A tryptophan stood on one helix of our target, a cell invasion protein from Pseudomonas, and with nearby tyrosines it gave the binding site an aromatic face. Against that site lay a two-helix minibinder of 67 residues. All the structures and binding outcomes here were computed, and none was measured.

The target: MSAAQHHHVDFQLLKAIAIVESSMNPNASNRNSNGTADTGMMQINDWWLPKLKKYGISKPSLTDPCISAYIGAWILSHEIAKHGATWRAVGAYNSPTPANQVIYVRKVQRQLALQLNQGR

The starting binder: MKKSEILRKNARKFAEDELKEQAEEAVKSSDSSEESKEDLLEELKIQVKNFLDKMEKIVDEFLKEIN

In silico complex, binder last:
């Protein structure tokens, strides 16, 4: 039951994450303290590259906004399945560290509120 | 555009394989009869398809916003 419900990622939430992660910039790149990089519009971490390689997706491919969106949405769905349909899952998308998760969630919540006020 | 189309199909396939695997794991851990598990899995596969179709629309909107 919960896993099936967690596969329904809201468009507005995914858009808010893309804006918070990269301002919708498909060429964004940021380095993490552990030496890995986050790449693309959805800031996909290097940790995923061995699995993605099986599908012909390399690090340069992560700058394609379509590829970034699919992979990012799946990663979010994975965190929802792990943590429940909660803000913890959204925080876990960004960081395993609780303090960083709180900061990130506040940014996403603010961005989502702006979107809902504008577009309704 | 042809090469990016192949990569986009592969990204969708990646997401589909991972989501179906998650659905199978969720069904396996459920407290249901074998017949109920078959029905639940079929429903989850439909939800996976619907999610991926929705994701394609989201990607199309992102591409329009970037341009």
């Amino acid at each position: 039951m919960s896993a099936a419900q967690h596969h329904h990622v809201d468009f507005q939430l995914l858009k808010a994450i893309a804006i918070v992660e990269s301002s919708m910039n498909p060429n964004a790149s940021n380095r993490n303290s552990n030496g890995t990089a986050d790449t693309g519009m959805m800031q996909i971490n290097d940790w995923w590259l061995p699995k993605l390689k099986k599908y012909g997706i390399s690090k340069p491919s992560l700058t394609d906004p379509c590829i970034s969106a699919y992979i990012g949405a799946w990663i979010l769905s994975h965190e929802i399945a792990k943590h429940g349909a909660t803000w913890r899952a959204v925080g876990a998308y960004n960081s395993p560290t609780p303090a960083n998760q709180v900061i990130y969630v506040r940014k996403v919540q603010r961005q989502l509120a702006l979107q809902l006020n504008q577009g309704r | 555009m042809k090469k990016s189309e192949i990569l986009r199909k592969n990204a969708r396939k990646f997401a589909e394989d991972e989501l179906k695997e998650q659905a199978e794991e969720a069904v396996k851990s459920s407290d249901s009869s074998e017949e109920s598990k078959e029905d639940l899995l079929e429903e989850l596969k439909i939800q996976v398809k619907n999610f991926l179709d929705k994701m394609e629309k989201i990607v199309d909107e992102f591409l329009k916003e970037i341009n």

That tryptophan was the target's Trp74. The binder's first helix ran past it and the target's Tyr55, the second reached the target's Phe11 and Lys15, and both met the target's Tyr70.

## Trial 1: Asn10

Mutating the binder's Asn10 to Asp was predicted to diminish binding. On the first helix, Asn10 had rested against the target's Tyr55 and hydrogen-bonded to its backbone, whereas the variant could not be placed reliably. Aspartate lacks the amide's hydrogen-bond donor, which may explain the loss.

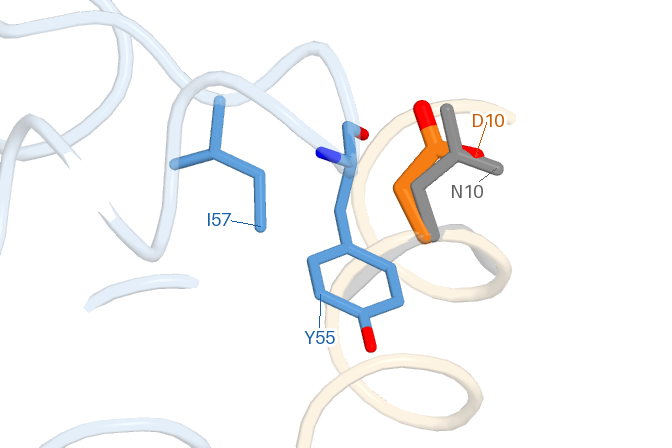
Asn10 to Asp near the target's Tyr55 and Ile57, with the old side chain gray, the new one orange and target residues blue. The close-ups each come from a single predicted structure, whose polar contacts are dashed; only those that persist from model to model count as bonds in the text.

## Trial 2: Glu61

With Glu61 to Lys, on the second helix, predicted binding improved, and the mutation was kept. Both side chains lay against the target's Phe11, so the contacts did not explain the gain. Reversing the charge may have suited the wider surroundings.

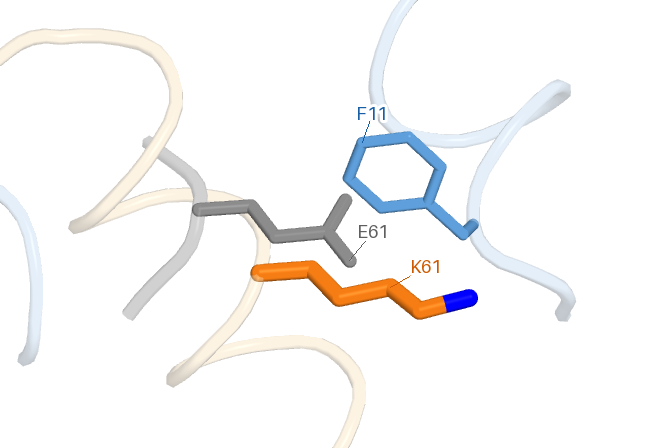
Glu61 to Lys beside the target's Phe11.

## Trial 3: Arg12

Arg12 to Ile gave weaker predicted binding than the best design so far. Either residue touched the target's Tyr70 from the first helix, but other contacts shifted: the binder's Ala11 left Tyr70, and its Phe14 left the target's Ile71. Perhaps the branched isoleucine disturbed how the helix sat.

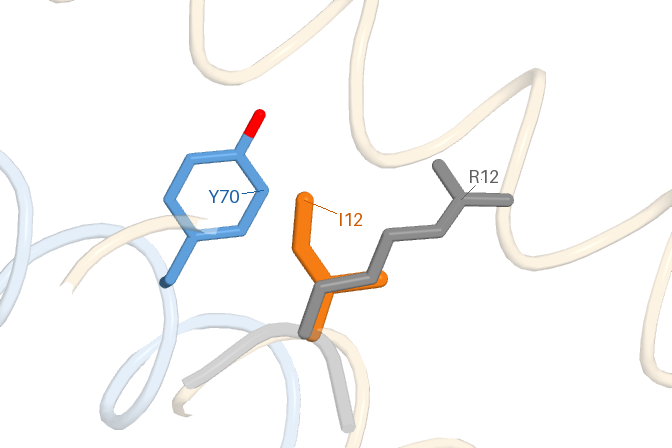
Arg12 to Ile beside the target's Tyr70.

## Trial 4: Leu52

Computed binding went down on changing the binder's Leu52 to Ala. This second-helix position only grazed the target's Tyr70, before and after, so direct contact offered little explanation. The leucine may have helped support the binder's own fold.

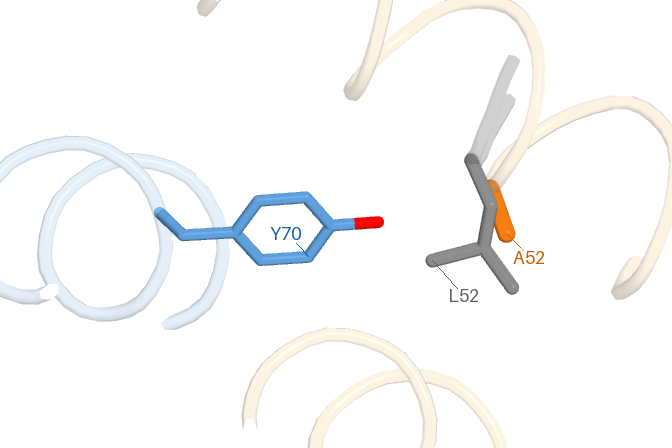
Leu52 to Ala near the target's Tyr70.

## Trial 5: Arg8

Arg8 to Trp, on the first helix, was expected to reduce affinity. The tryptophan retained contact with the target's Cys66 and added Tyr70, but among other shifts, the binder's Leu19 came away from the target's Trp74. Accommodating a bulky ring may have cost more than it gained.

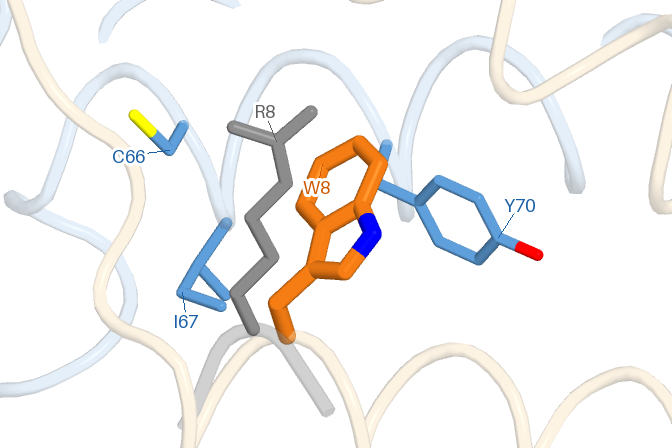
Arg8 to Trp with the target's Cys66, Ile67 and Tyr70.

## Trial 6: Phe14

Predicted binding was far weaker after mutating Phe14 to Ile. From the first helix, the phenylalanine had nestled among the target's Lys51, Leu52, Tyr55, Ile71 and Trp74. With isoleucine, no dependable binding arrangement emerged. Hydrophobicity alone apparently could not replace the reach and flat face of the ring.

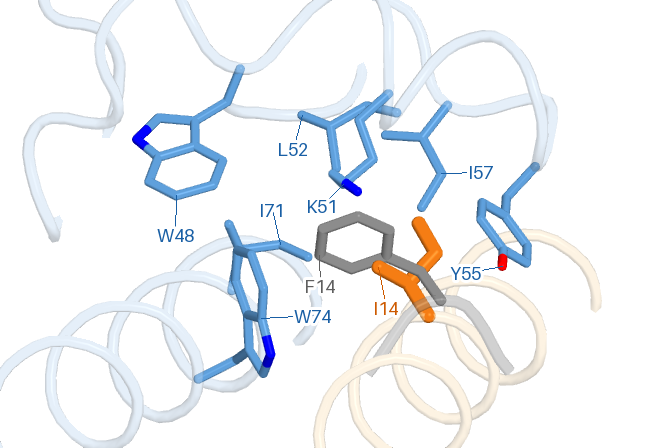
Phe14 to Ile among target residues including Leu52, Tyr55, Ile71 and Trp74.

## Trial 7: Leu19

Leu19 to Asp was predicted to boost binding, and it joined Lys61 in the best design so far. Leucine had simply leaned on the target's Trp74 from the first helix, while aspartate kept that contact and added a hydrogen bond. Remember that tryptophan carries an NH on its ring. Offering it an acceptor plausibly helped, although contacts moved elsewhere too.

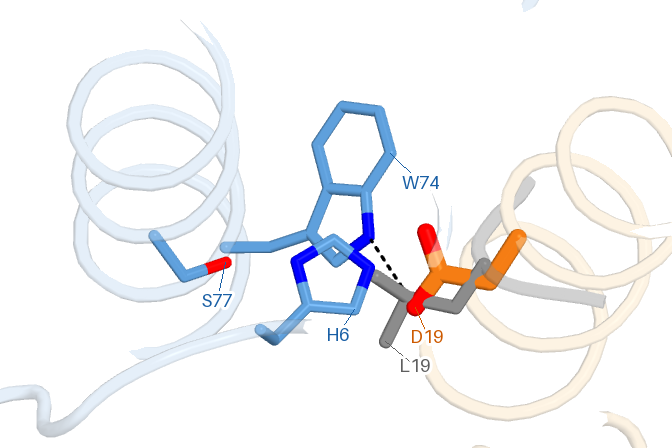
Leu19 to Asp with the target's His6, Trp74 and Ser77.

## Trial 8: Ala11

Ala11 to Met left predicted binding essentially unchanged, so alanine stayed. On the first helix, alanine had touched only the target's Tyr70, whereas methionine also reached Ile57, Cys66, Ile67 and Ile71. The cost of confining a flexible side chain may have offset the extra packing.

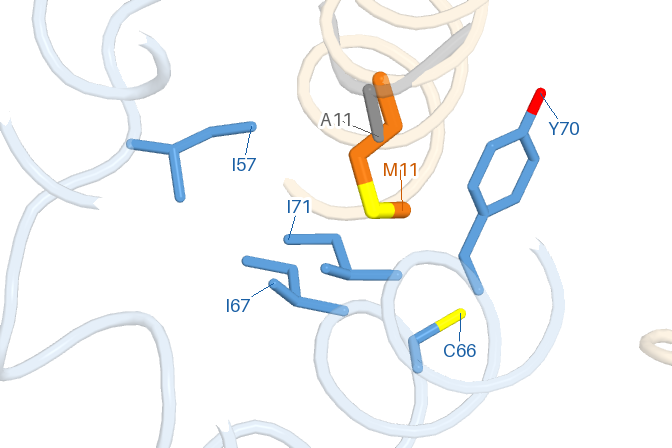
Ala11 to Met among the target's Ile57, Cys66, Ile67, Tyr70 and Ile71.

## Trial 9: Phe62

Computed binding went up with Phe62 to Leu, on the second helix, and this mutation was carried forward. Leucine held on to the target's Phe11, Leu14, Lys15 and Met24 while giving up Ala18, Met41 and Ala69. Meanwhile, the binder's Ile66 gained contact with the target's Pro65. The smaller side chain may have let this end of the helix settle more comfortably.

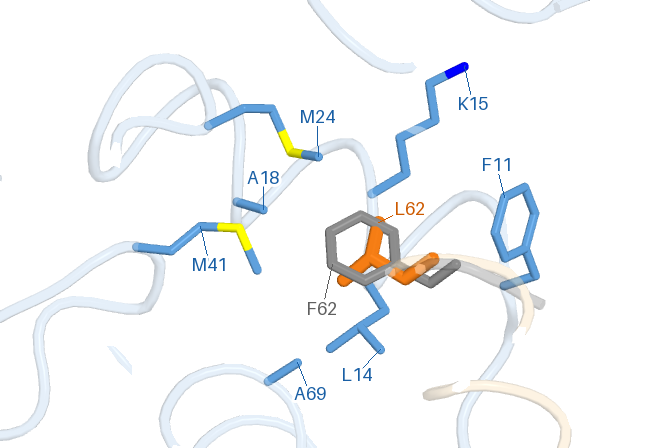
Phe62 to Leu among target residues including Phe11, Leu14, Lys15 and Met24.

## Trial 10: Phe14

Phe14 to Asp was expected to reduce affinity sharply. In the best design so far, the ring sat among the target's Trp48, Leu52, Tyr55, Ile71 and Trp74, and without it the binder's placement became uncertain. Like isoleucine, aspartate presumably failed to fill this pocket, and it also brought a charge to nonpolar surroundings.

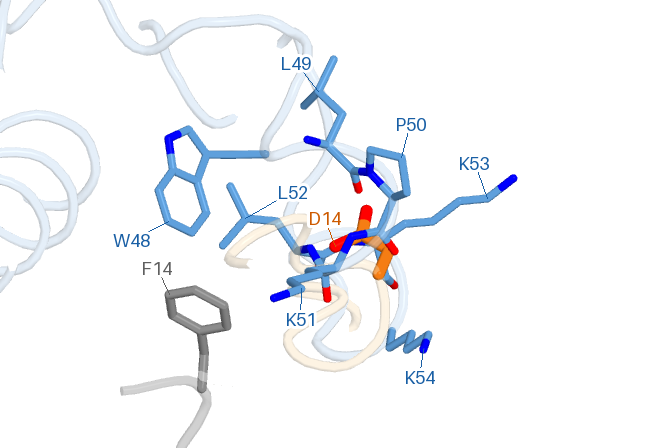
Phe14 to Asp, overlaid on the earlier design's pose, near target residues including Trp48, Lys51 and Leu52.

## Trial 11: Ile66

Changing Ile66 to Leu, near the binder's C-terminus, made little difference to predicted binding and was not kept. Leucine preserved the contacts with the target's Met41 and Pro65 and added Met24. This patch seemed to accept either hydrophobic shape.

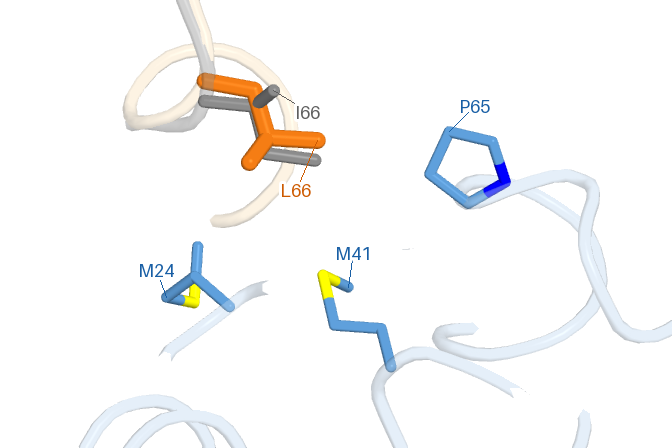
Ile66 to Leu with the target's Met24, Met41 and Pro65.

## Trial 12: Glu18

With Glu18 to Met, computed binding held about level, and glutamate remained. This first-helix mutation removed a salt bridge to the target's Lys51 but still lay against both Lys51 and Trp74. Either the charge pair was worth little, or methionine's packing made up for it.

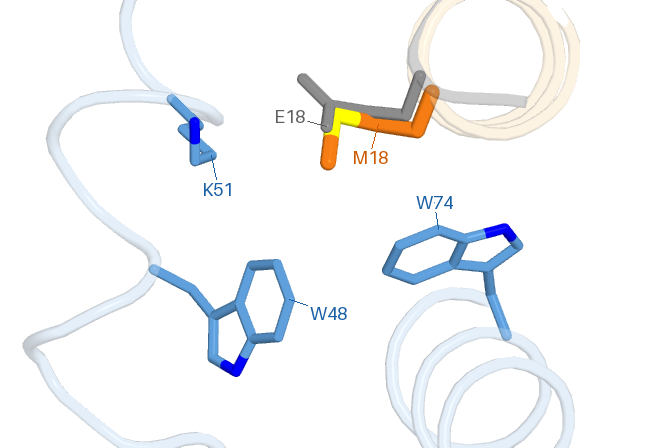
Glu18 to Met with the target's Trp48, Lys51 and Trp74.

## Trial 13: Glu65

Predicted binding was about the same for Glu65 to Leu, which was set aside. From the second helix, glutamate had touched the target's Phe11 and formed a salt bridge with Lys15, while leucine merely rested against Lys15. Water competes for surface charges, which may be why this bridge was dispensable.

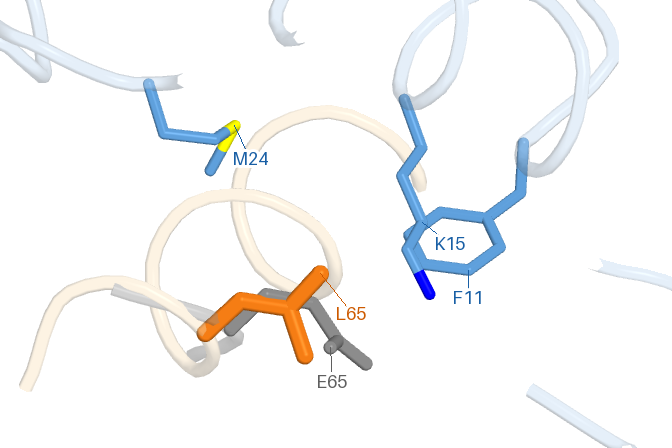
Glu65 to Leu with the target's Phe11, Lys15 and Met24.

## Trial 14: Lys61

Lys61 to Phe was expected to leave affinity much as it was, so lysine stayed. Both contacted the target's Phe11. Since a neutral ring served about as well as a positive charge, the earlier gain here may have come from removing glutamate.

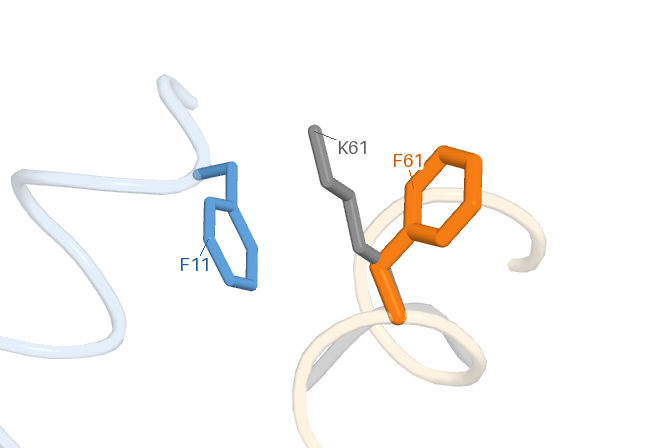
Lys61 to Phe beside the target's Phe11.

## Trial 15: Glu18

Glu18 to Gln scarcely moved computed binding and was not adopted. Glutamine stayed against the target's Trp74 but lost both the salt bridge and the packing with Lys51. Together with the methionine result, this suggested that the bridge contributed little.

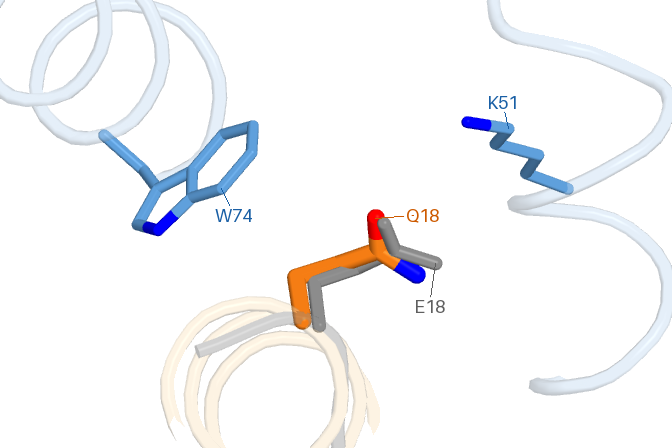
Glu18 to Gln with the target's Lys51 and Trp74.

## Trial 16: Ile66

After mutating Ile66 to Tyr, predicted binding was roughly unchanged, and isoleucine was retained. Tyrosine still touched the target's Pro65 but traded Met41 for Pro26. The end of the helix apparently had room for quite different side chains.

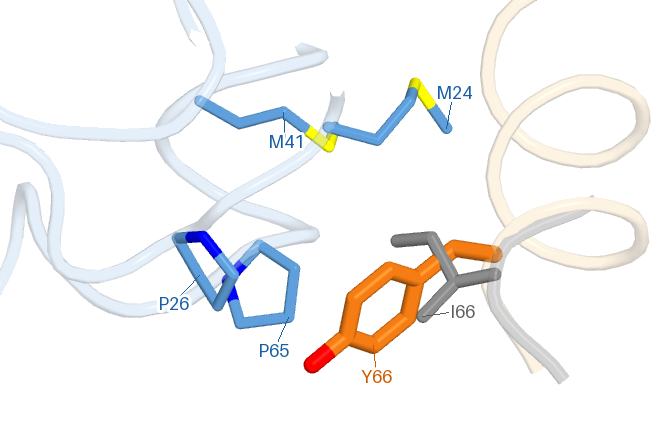
Ile66 to Tyr with the target's Met24, Pro26, Met41 and Pro65.

## What the predictions favored

The best design overall carried Leu19 to Asp, Glu61 to Lys and Phe62 to Leu. Its predicted binding was far stronger than that of the starting binder, and its interface was modelled with confidence.

Its sequence: MKKSEILRKNARKFAEDEDKEQAEEAVKSSDSSEESKEDLLEELKIQVKNFLDKMEKIVDKLLKEIN

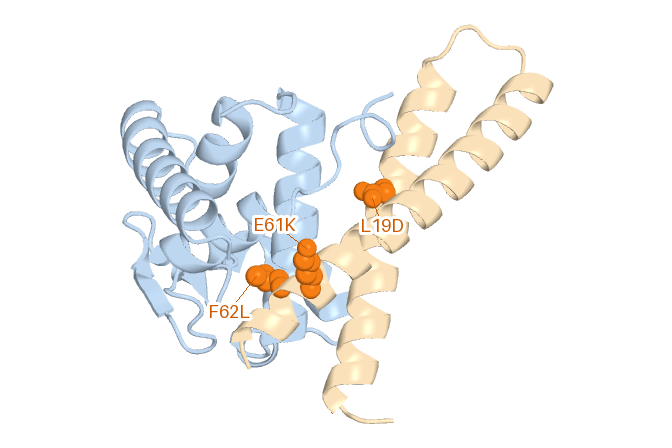
The final complex, with the target pale blue, the binder pale orange and the mutated side chains as orange spheres.

So what did this target want? On the binder's first helix, the predictions most clearly favored the aromatic ring of Phe14 in the pocket lined by the target's Tyr55 and Trp74. They also favored asparagine at binder position 10, bonding to the backbone of Tyr55, and a hydrogen-bond acceptor, aspartate, at position 19, facing Trp74. On the second helix, they preferred leucine to phenylalanine at position 62, and lysine or phenylalanine to glutamate at 61. The binder's Met55 and Val59 covered the target's Tyr70, though neither was tested.

Binder positions 11, 18, 65 and 66 tolerated the substitutions tried, even where a salt bridge was lost. The changes to avoid were isoleucine or aspartate at 14 above all, then aspartate at 10, tryptophan at 8, isoleucine at 12 and alanine at 52. Overall, the predictions favored a side chain whose shape and polarity suited its spot over one that simply touched more of the target.